Q: The target is a PIN domain nuclease from Bacteroidota: MGSKILIDTNVAIGYIGNCLSIQSMSKMDNLLDAQYHLSVINKIELLGYPNLEKVEEIKFNLFVNHSIMHQIDNKTIEKTIDIRKKHRIKLPDAILAATCLVNGLDILTLNTKDFKNIKGLKVIQPDSI

The starting binder is a nanobody: QVQLVESGGGLVQAGGSLRLSCAASGFISRINAEGWYRQAPGKEREFVAAIDWRSDTTYYADSVKGRFTISRDNAKNTVYLQMNSLKPEDTAVYYCAVIQLLPRSPSNDYVYWGQGTQVTVSS

Backbone model:
């Protein structure tokens, strides 16, 4: 079963920091062993995180480098604009939502309320995988 | 289950070179970095260098950048640390290490260590 899941930065940080529930950690292990997706926004957020110890920096890079990375192409830009016209949503989140819609992905996030009511977007919490 | 065997340590004069090797066995991980830490007497272990399994992305401590080069031989499952322009402050026990993202350890220890190899740089 191929995963069509884009992982939000807060889930990635929670996983790497071992801060998710035991059930969520186990489900994430299986997901990450298969296939997972990121946006360049997630790459920027993870790798631009300040004051990382070297081991944490390496783990963040491992997480990014193993992913299927999505660029912000013209289709994503246009979709982001559309989302921003219709929803009160922060720009990074709008780009993630647009990336998911354009590429047929579900979003995995700890903060589902930021993505609720975006037409066509399936929002998943780690415990619900 | 991860087994790390270091080799290549020894005594060398300042300005000289050494090449450390780390052969890894006993595990399969899809996501890891392999590399080196070192510990001088009376000091904490410090990061030296690492190389990402898949991307060949390399990481270096500032103190060794430009002097040390990490590389990997996938056929031998071996990581090398070429140490050039050695200084007395490089004297330490050098440990091979594996940083795994997956699978996770029950103890949450994502860094595995070898036995260490002594590097002594005389002035």
């Amino acid at each position: 079963m191929g995963s069509k899941i884009l992982i939000d930065t807060n889930v990635a940080i929670g996983y790497i920091g071992n801060c998710l529930s035991i059930q969520s950690m186990s489900k994430m292990d299986n997901l990450l062993d298969a296939q997972y997706h990121l946006s360049v926004i997630n790459k920027i957020e993870l790798l631009g995180y300040p004051n990382l110890e070297k081991v944490e920096e390496i783990k963040f890079n491992l997480f990014v480098n193993h992913s299927i990375m999505h660029q912000i192409d013209n289709k994503t830009i246009e979709k982001t604009i559309d989302i921003r016209k219709k929803h009160r949503i922060k720009l990074p989140d709008a780009i993630l939502a647009a990336t998911c819609l354009v590429n047929g992905l579900d979003i995995l996030t700890l903060n589902t309320k930021d993505f609720k009511n975006i037409k066509g977007l399936k929002v998943i919490q780690p415990d619900s995988i | 289950q991860v087994q790390l065997v270091e080799s290549g340590g020894g005594l060398v004069q300042a300005g000289g070179s050494l090449r450390l090797s780390c052969a890894a066995s006993g595990f399969i991980s899809r996501i890891n970095a392999e590399g080196w830490y070192r510990q001088a007497p009376g000091k904490e272990r410090e990061f030296v260098a690492a190389i990402d399994w898949r991307s060949d992305t390399t990481y270096y401590a500032d103190s060794v950048k430009g002097r040390f080069t990490i590389s990997r031989d996938n056929a031998k499952n071996t990581v090398y640390l070429q140490m050039n322009s050695l200084k007395p402050e490089d004297t330490a026990v050098y440990y091979c290490a594996v940083i795994q993202l997956l699978p996770r350890s029950p103890s949450n220890d994502y860094v595995y260590w070898g036995q260490g190899t002594q590097v002594t740089v005389s002035s």

A: Every structure here, and every gain, loss or lack of change in binding, is computed rather than measured.

Q: Numbering each chain sequentially, what happens with phenylalanine in place of the binder's Asp52, tryptophan in place of Ile99 and serine in place of Asn108?

A: The predicted effect is strongly negative. Originally, Asp52 rests against target Leu62, Ile99 against target Val55, Ile58 and Lys59, and Asn108 hydrogen-bonds to target Asn18. The variant has no reliable bound structure, so crowding by the new rings is only a possibility.

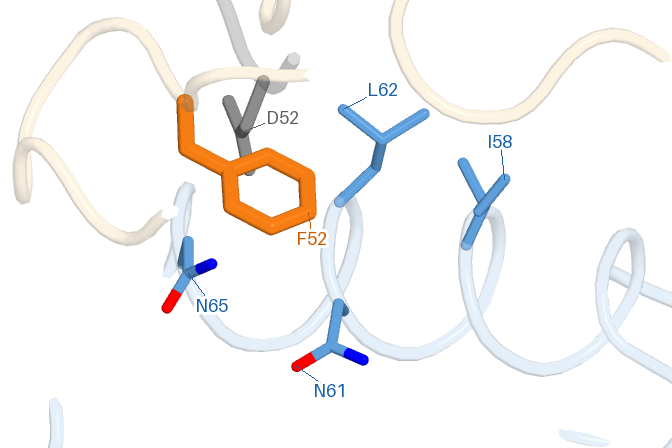
Phenylalanine in place of Asp52, with the old side chain gray, the new one orange and target Ile58, Asn61, Leu62 and Asn65 blue. Each close-up shows one of several predicted models, with close polar atoms joined by dashes; the text counts only contacts that most of the models share.

Q: What about phenylalanine in place of Ile31, aspartate in place of Ser55 and asparagine in place of Leu101?

A: This is predicted to weaken binding greatly. Ser55 only grazes the target, but Ile31 meets target Leu62 and His66, and Leu101 meets target Tyr15, Leu62 and Phe63. Polar asparagine may suit that oily patch poorly, though the variant cannot be placed with confidence.

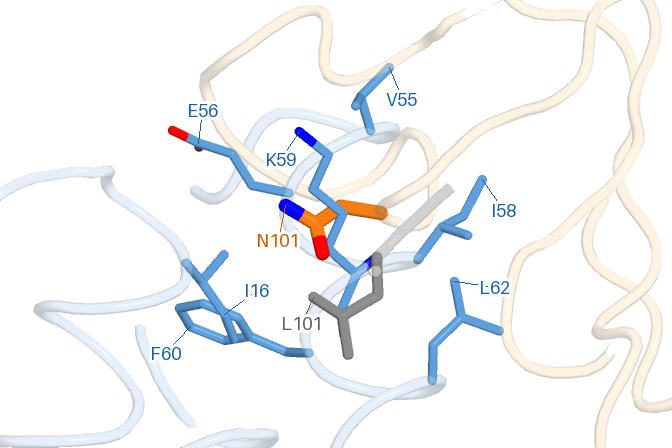
Asparagine in place of Leu101, overlaid on the earlier pose near target Ile16, Lys59 and Leu62.

Q: And leucine in place of Ile31, lysine in place of Asp52 and glycine in place of Tyr59?

A: The predicted effect is very negative, with no dependable pose. Glycine removes the ring that lies against target Ile58 and Asn61, while the other substitutions alter neighbours of target Leu62. Any of them could be responsible.

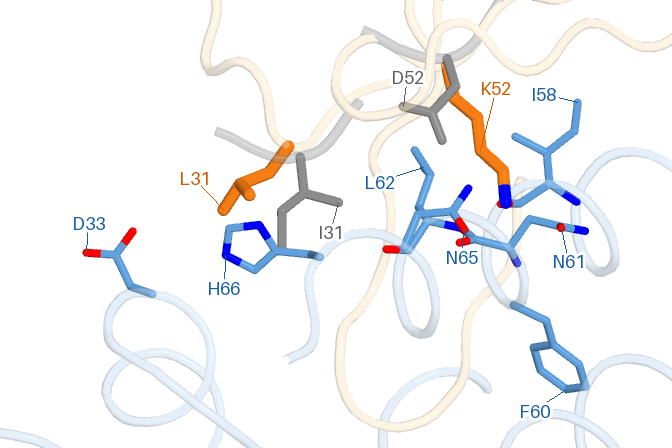
Leucine in place of Ile31 and lysine in place of Asp52, overlaid on the earlier pose near target Leu62 and His66.

Q: What does arginine in place of Val111 do?

A: Its predicted effect is about neutral, so the starting design stays. Valine touches target Val55, whereas arginine finds no lasting partner, suggesting that this contact matters little.

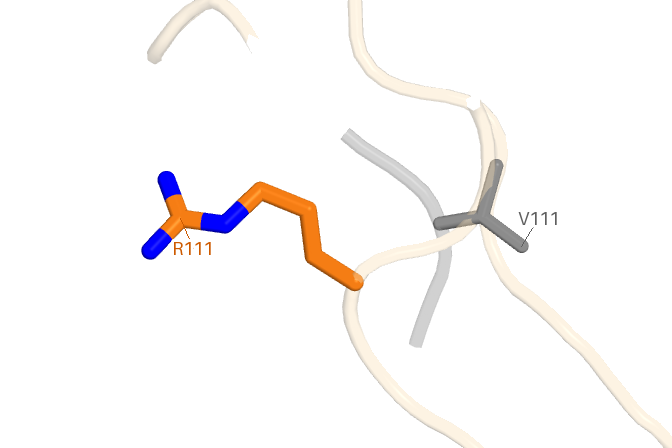
Arginine in place of Val111, with the old binder overlaid on the new pose and no target residue close enough to draw.

Q: How does proline in place of Ile99 fare?

A: It is predicted to weaken binding sharply, leaving the pose uncertain. Isoleucine fits against Val55, Ile58 and Lys59 on a target helix. Proline has less reach and restricts the backbone, so it may spoil both that fit and the shape of the binder's CDR3 loop.

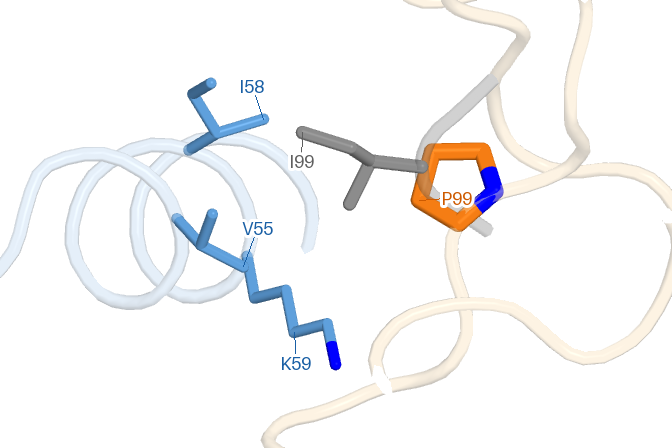
Proline in place of Ile99, beside target Val55, Ile58 and Lys59.

Q: What about tyrosine in place of Thr57 with tryptophan in place of Ile99?

A: The predicted effect is strongly negative, and no trustworthy complex emerges. Thr57 only brushes target Asn65. Tryptophan may be too bulky for isoleucine's spot on the helix, but neither variant containing it isolates it.

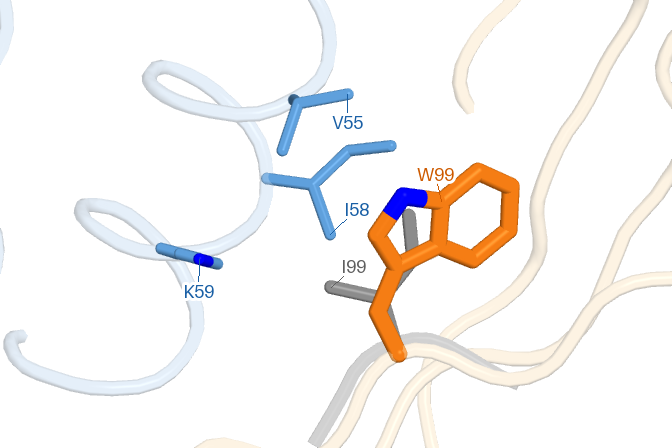
Tryptophan in place of Ile99, beside target Val55, Ile58 and Lys59.

Q: And leucine in place of Ala33 with phenylalanine in place of Tyr110?

A: Together they are predicted to weaken binding greatly. The binder's Ala33 sits against target Leu62, and its Tyr110 against target Lys59. The new contacts are uncertain, and this pair alone cannot show which substitution matters.

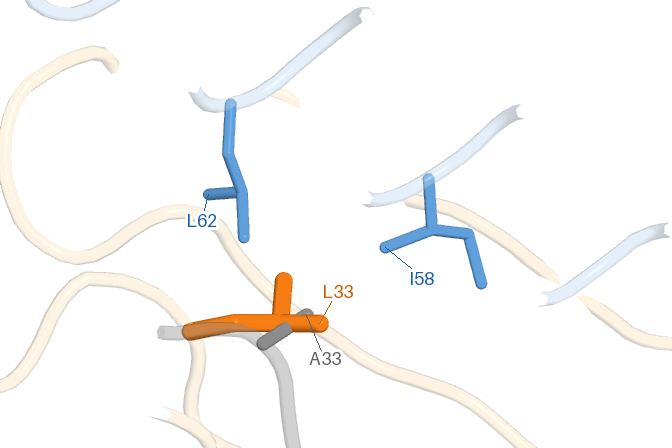
Leucine in place of Ala33, near target Ile58 and Leu62.

Q: What does leucine in place of Ala33 do alone?

A: The predicted effect is again strongly negative, so this substitution is enough for a large loss. There is no reliable pose, but alanine's methyl group plausibly fits against target Leu62 with little room to spare.

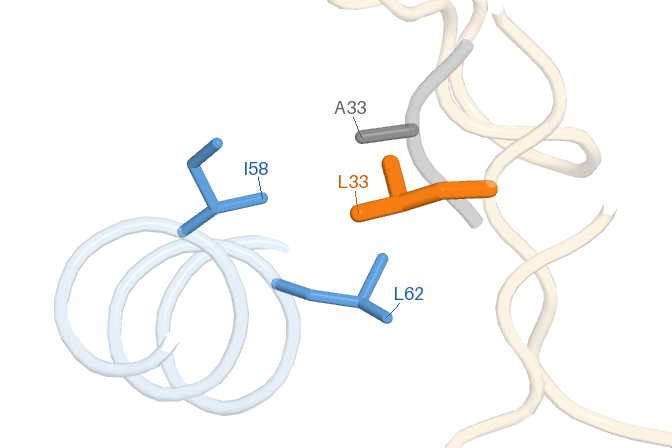
Leucine in place of Ala33, with target Ile58 and Leu62.

Q: How about glutamate in place of Arg30 and isoleucine in place of Leu101?

A: Binding is predicted to weaken greatly, and the pose is unresolved. Arg30 forms a salt bridge with target Asp33 and hydrogen-bonds to its backbone, whereas glutamate would bring a like charge. Isoleucine branches earlier than leucine and might also fit less well against target Tyr15, Leu62 and Phe63.

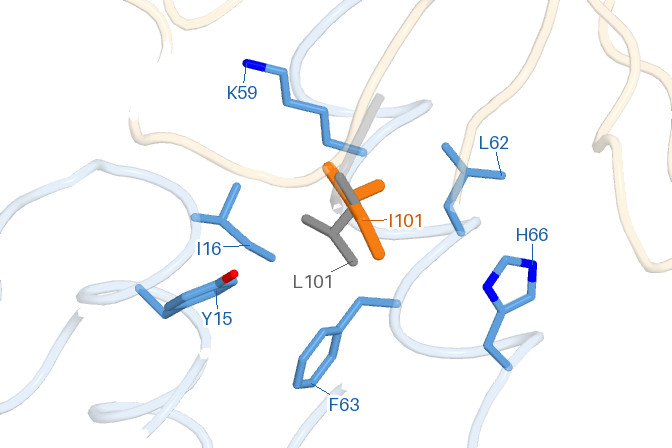
Isoleucine in place of Leu101, near target Tyr15, Leu62 and Phe63.

Q: What about phenylalanine in place of Asn32, glycine in place of Gln100 and serine in place of Pro103?

A: The predicted effect is positive, and all three carry forward in the best design so far. Pro103 has no stable contact, but serine rests on target Tyr15, hydrogen-bonds to target Asp29, and makes backbone hydrogen bonds with both. Its hydroxyl and backbone NH, which proline lacks, may explain the gain, although the substitutions are not separated. Binder positions 32 and 100 still hardly touch the target.

Elsewhere, Leu101 reaches target Ile16, Arg104 trades packing on target Tyr15 and Met25 for a salt bridge with target Asp33, and Arg30 loses its packing on that aspartate.

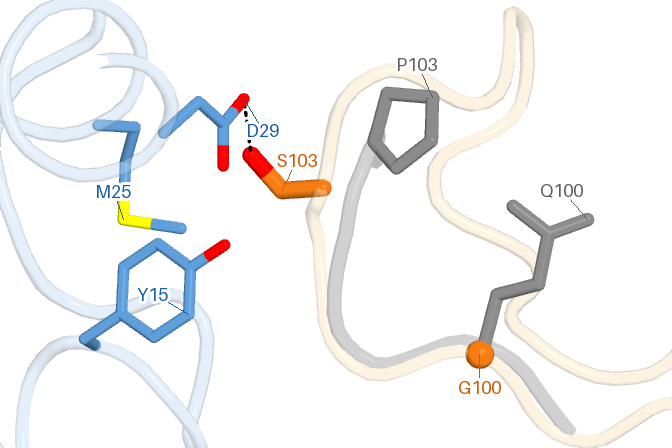
Serine in place of Pro103 and glycine in place of Gln100, with the old binder overlaid on the new pose near target Tyr15, Met25 and Asp29.

Q: What does methionine in place of Tyr110 do?

A: Predicted binding is essentially unchanged, and methionine is not kept. Packing on target Lys59 disappears, while the binder's Asp109 gains a salt bridge to that lysine, perhaps compensating.

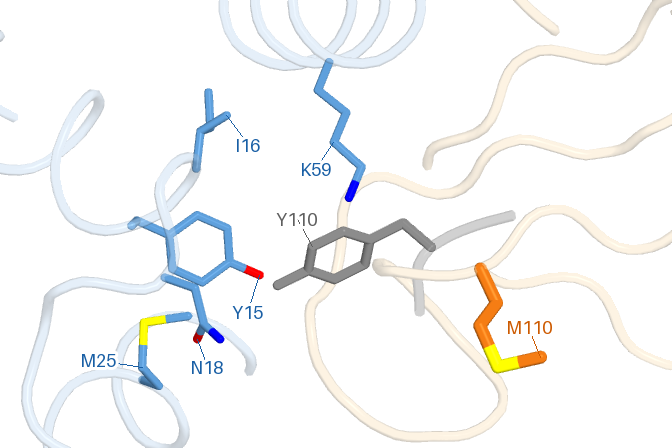
Methionine in place of Tyr110, with target Tyr15, Asn18 and Lys59.

Q: And glutamine in place of Gly100 with glycine in place of Tyr110?

A: This pair is predicted to strengthen binding and gives the new best design so far. The restored Gln100 and the new Gly110 only skim target Lys59, so tyrosine's packing is lost, while the binder's Asp52 gains contact with target Leu62. These contacts do not clearly explain the improvement.

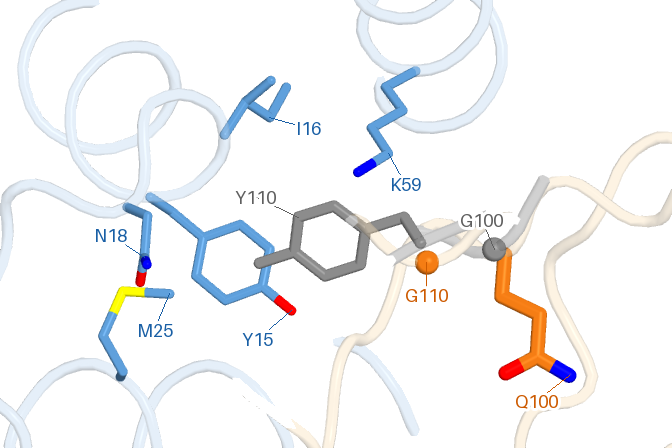
Glycine in place of Tyr110 and glutamine in place of Gly100, with target Tyr15, Asn18 and Lys59.

Q: How does phenylalanine in place of Leu101 fare?

A: The predicted effect is negative. The ring keeps leucine's contacts with target Tyr15, Ile16, Lys59 and Phe63 and adds target Leu32, but the binder's Arg104 loses its salt bridge to target Asp33. The extra bulk may shift the loop at a neighbour's expense.

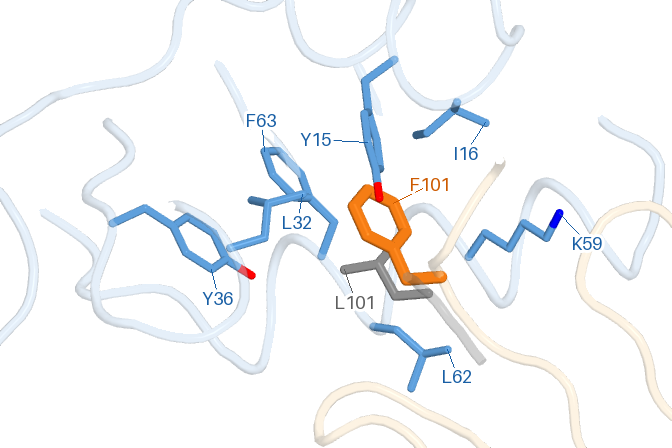
Phenylalanine in place of Leu101, among target Tyr15, Ile16, Leu32 and Phe63.

Q: What about arginine in place of Phe32?

A: It is predicted to strengthen binding and joins the best design so far. Both side chains at this CDR1 position merely graze target Leu62, and the binder's Asp52 stops packing there, so the contacts offer no explanation. Arginine may simply suit a peripheral position better than an oily ring.

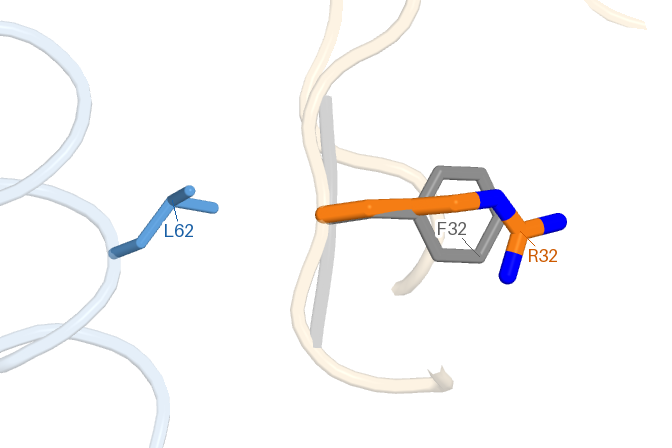
Arginine in place of Phe32, near target Leu62.

Q: And tryptophan in place of Ala33, arginine in place of Ser103 and glutamate in place of Asp109?

A: The predicted effect is strongly negative. Tryptophan reaches target Ile58 as well as Leu62, but may displace its neighbours: binder Phe47 loses target Lys54 and Ile58, and binder Tyr59 also loses Ile58. Arg103 hydrogen-bonds to target Tyr15 and Ile16 and touches Asn18, yet gives up target Asp29 and brings positive charge near target Lys59. Glu109 preserves the backbone hydrogen bond to that lysine.

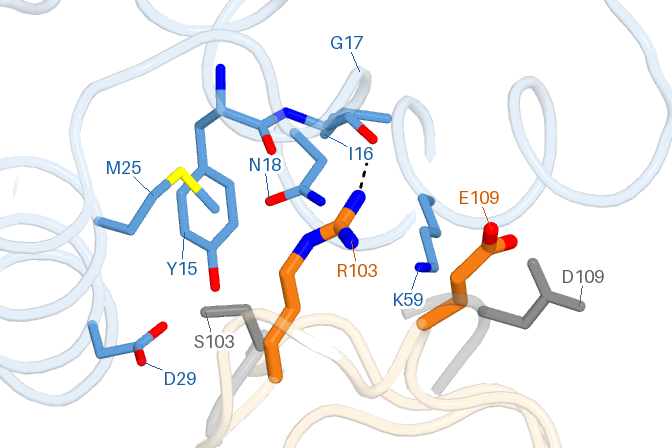
Arginine in place of Ser103 and glutamate in place of Asp109, near target Tyr15, Asn18, Asp29 and Lys59.

Q: What happens with methionine in place of Ala33, isoleucine in place of Leu101 and alanine in place of Asp109?

A: Binding is predicted to weaken sharply, with no credible pose. The variant enlarges the small residue facing target Leu62, reshapes the leucine in the hydrophobic patch, and alters a backbone partner of target Lys59. Crowding at binder position 33 would fit the earlier variants, but is not isolated here.

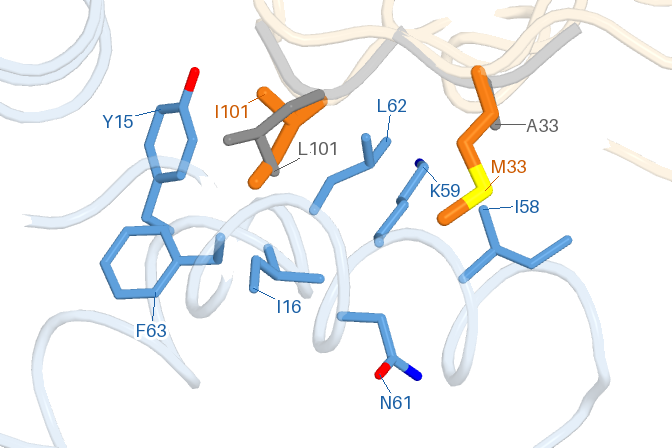
Isoleucine in place of Leu101 and methionine in place of Ala33, near target Tyr15, Ile58, Leu62 and Phe63.

Q: How about phenylalanine in place of Tyr59, arginine in place of Leu101 and leucine in place of Asp109?

A: The predicted effect is very negative. Phe59 retains contact with target Ile58 and Asn61, while Leu109 loses the backbone hydrogen bond to target Lys59. Arg101 exchanges leucine's broad packing for a salt bridge to target Asp29 and a backbone hydrogen bond to target Lys59, probably a poor trade. Despite some new packing elsewhere, Arg30 also loses its salt bridge, and Leu102 leaves target Leu32 and Asp33.

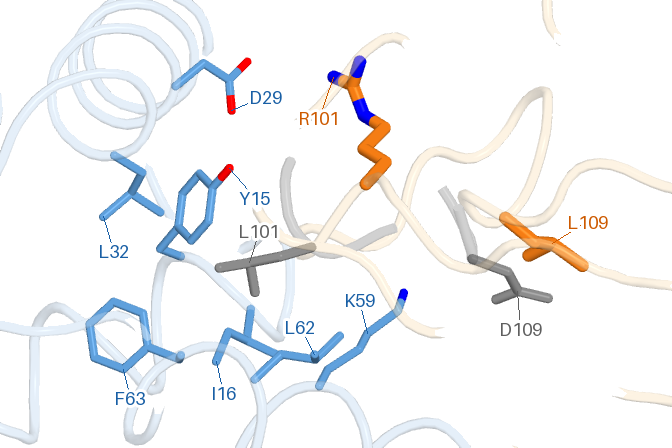
Arginine in place of Leu101 and leucine in place of Asp109, near target Tyr15, Asp29, Lys59 and Phe63.

Q: And phenylalanine in place of Leu102 with valine in place of Ser103?

A: They are predicted to weaken binding. Phe102 keeps target Asp33 but swaps target Leu32 for Asp29. Valine, lacking a hydroxyl, holds none of serine's contacts with target Tyr15 and Asp29, and Leu101 slips off target Leu62. The lost hydrogen bonds are a plausible cause, though either substitution may contribute.

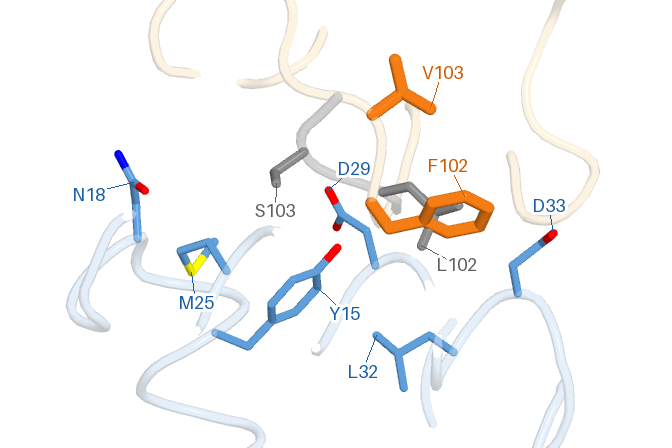
Phenylalanine in place of Leu102 and valine in place of Ser103, near target Tyr15, Asp29, Leu32 and Asp33.

Q: Which design is best overall?

A: It has arginine in place of Asn32, serine in place of Pro103 and glycine in place of Tyr110, which together are predicted to strengthen binding greatly over the start.

Its sequence is: QVQLVESGGGLVQAGGSLRLSCAASGFISRIRAEGWYRQAPGKEREFVAAIDWRSDTTYYADSVKGRFTISRDNAKNTVYLQMNSLKPEDTAVYYCAVIQLLSRSPSNDGVYWGQGTQVTVSS

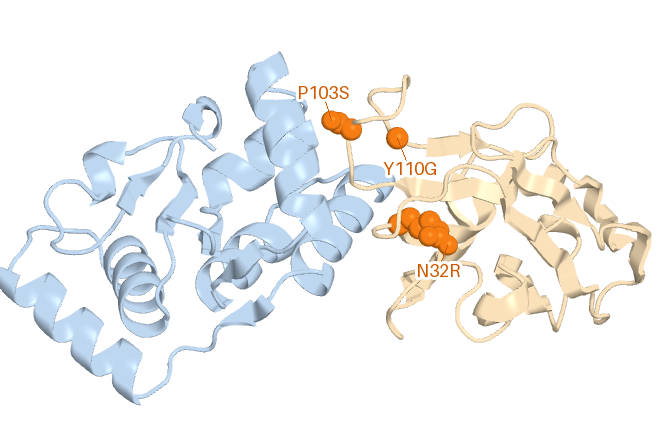
The final complex, with the target pale blue, the binder pale orange and side chains that differ from the start as orange spheres.

Q: What does this target want from a binder?

A: The predictions favor closely fitted hydrophobic side chains at the centre: Leu101 against target Tyr15, Ile16, Lys59, Leu62 and Phe63, Ile99 against target Ile58 and Lys59, and a small Ala33 against target Leu62. The binder's aromatic Phe47 and Tyr59 also meet target Ile58, while Ile31 covers target His66 and Leu102 covers target Leu32.

At the target's acidic residues, they favor positive charge and hydrogen-bond donors, with Arg30 facing target Asp33, and Ser103 and Arg104 facing target Asp29. Arginine at binder position 32 and glycine at 110, alongside Gln100, are favored despite little direct contact.

They argue against enlarging Ala33, putting proline at 99 or putting phenylalanine at 101. Less certainly, since these come only in combinations, they disfavor tryptophan at 99, polar or charged residues at 101, negative charge at 30 and replacing Ser103.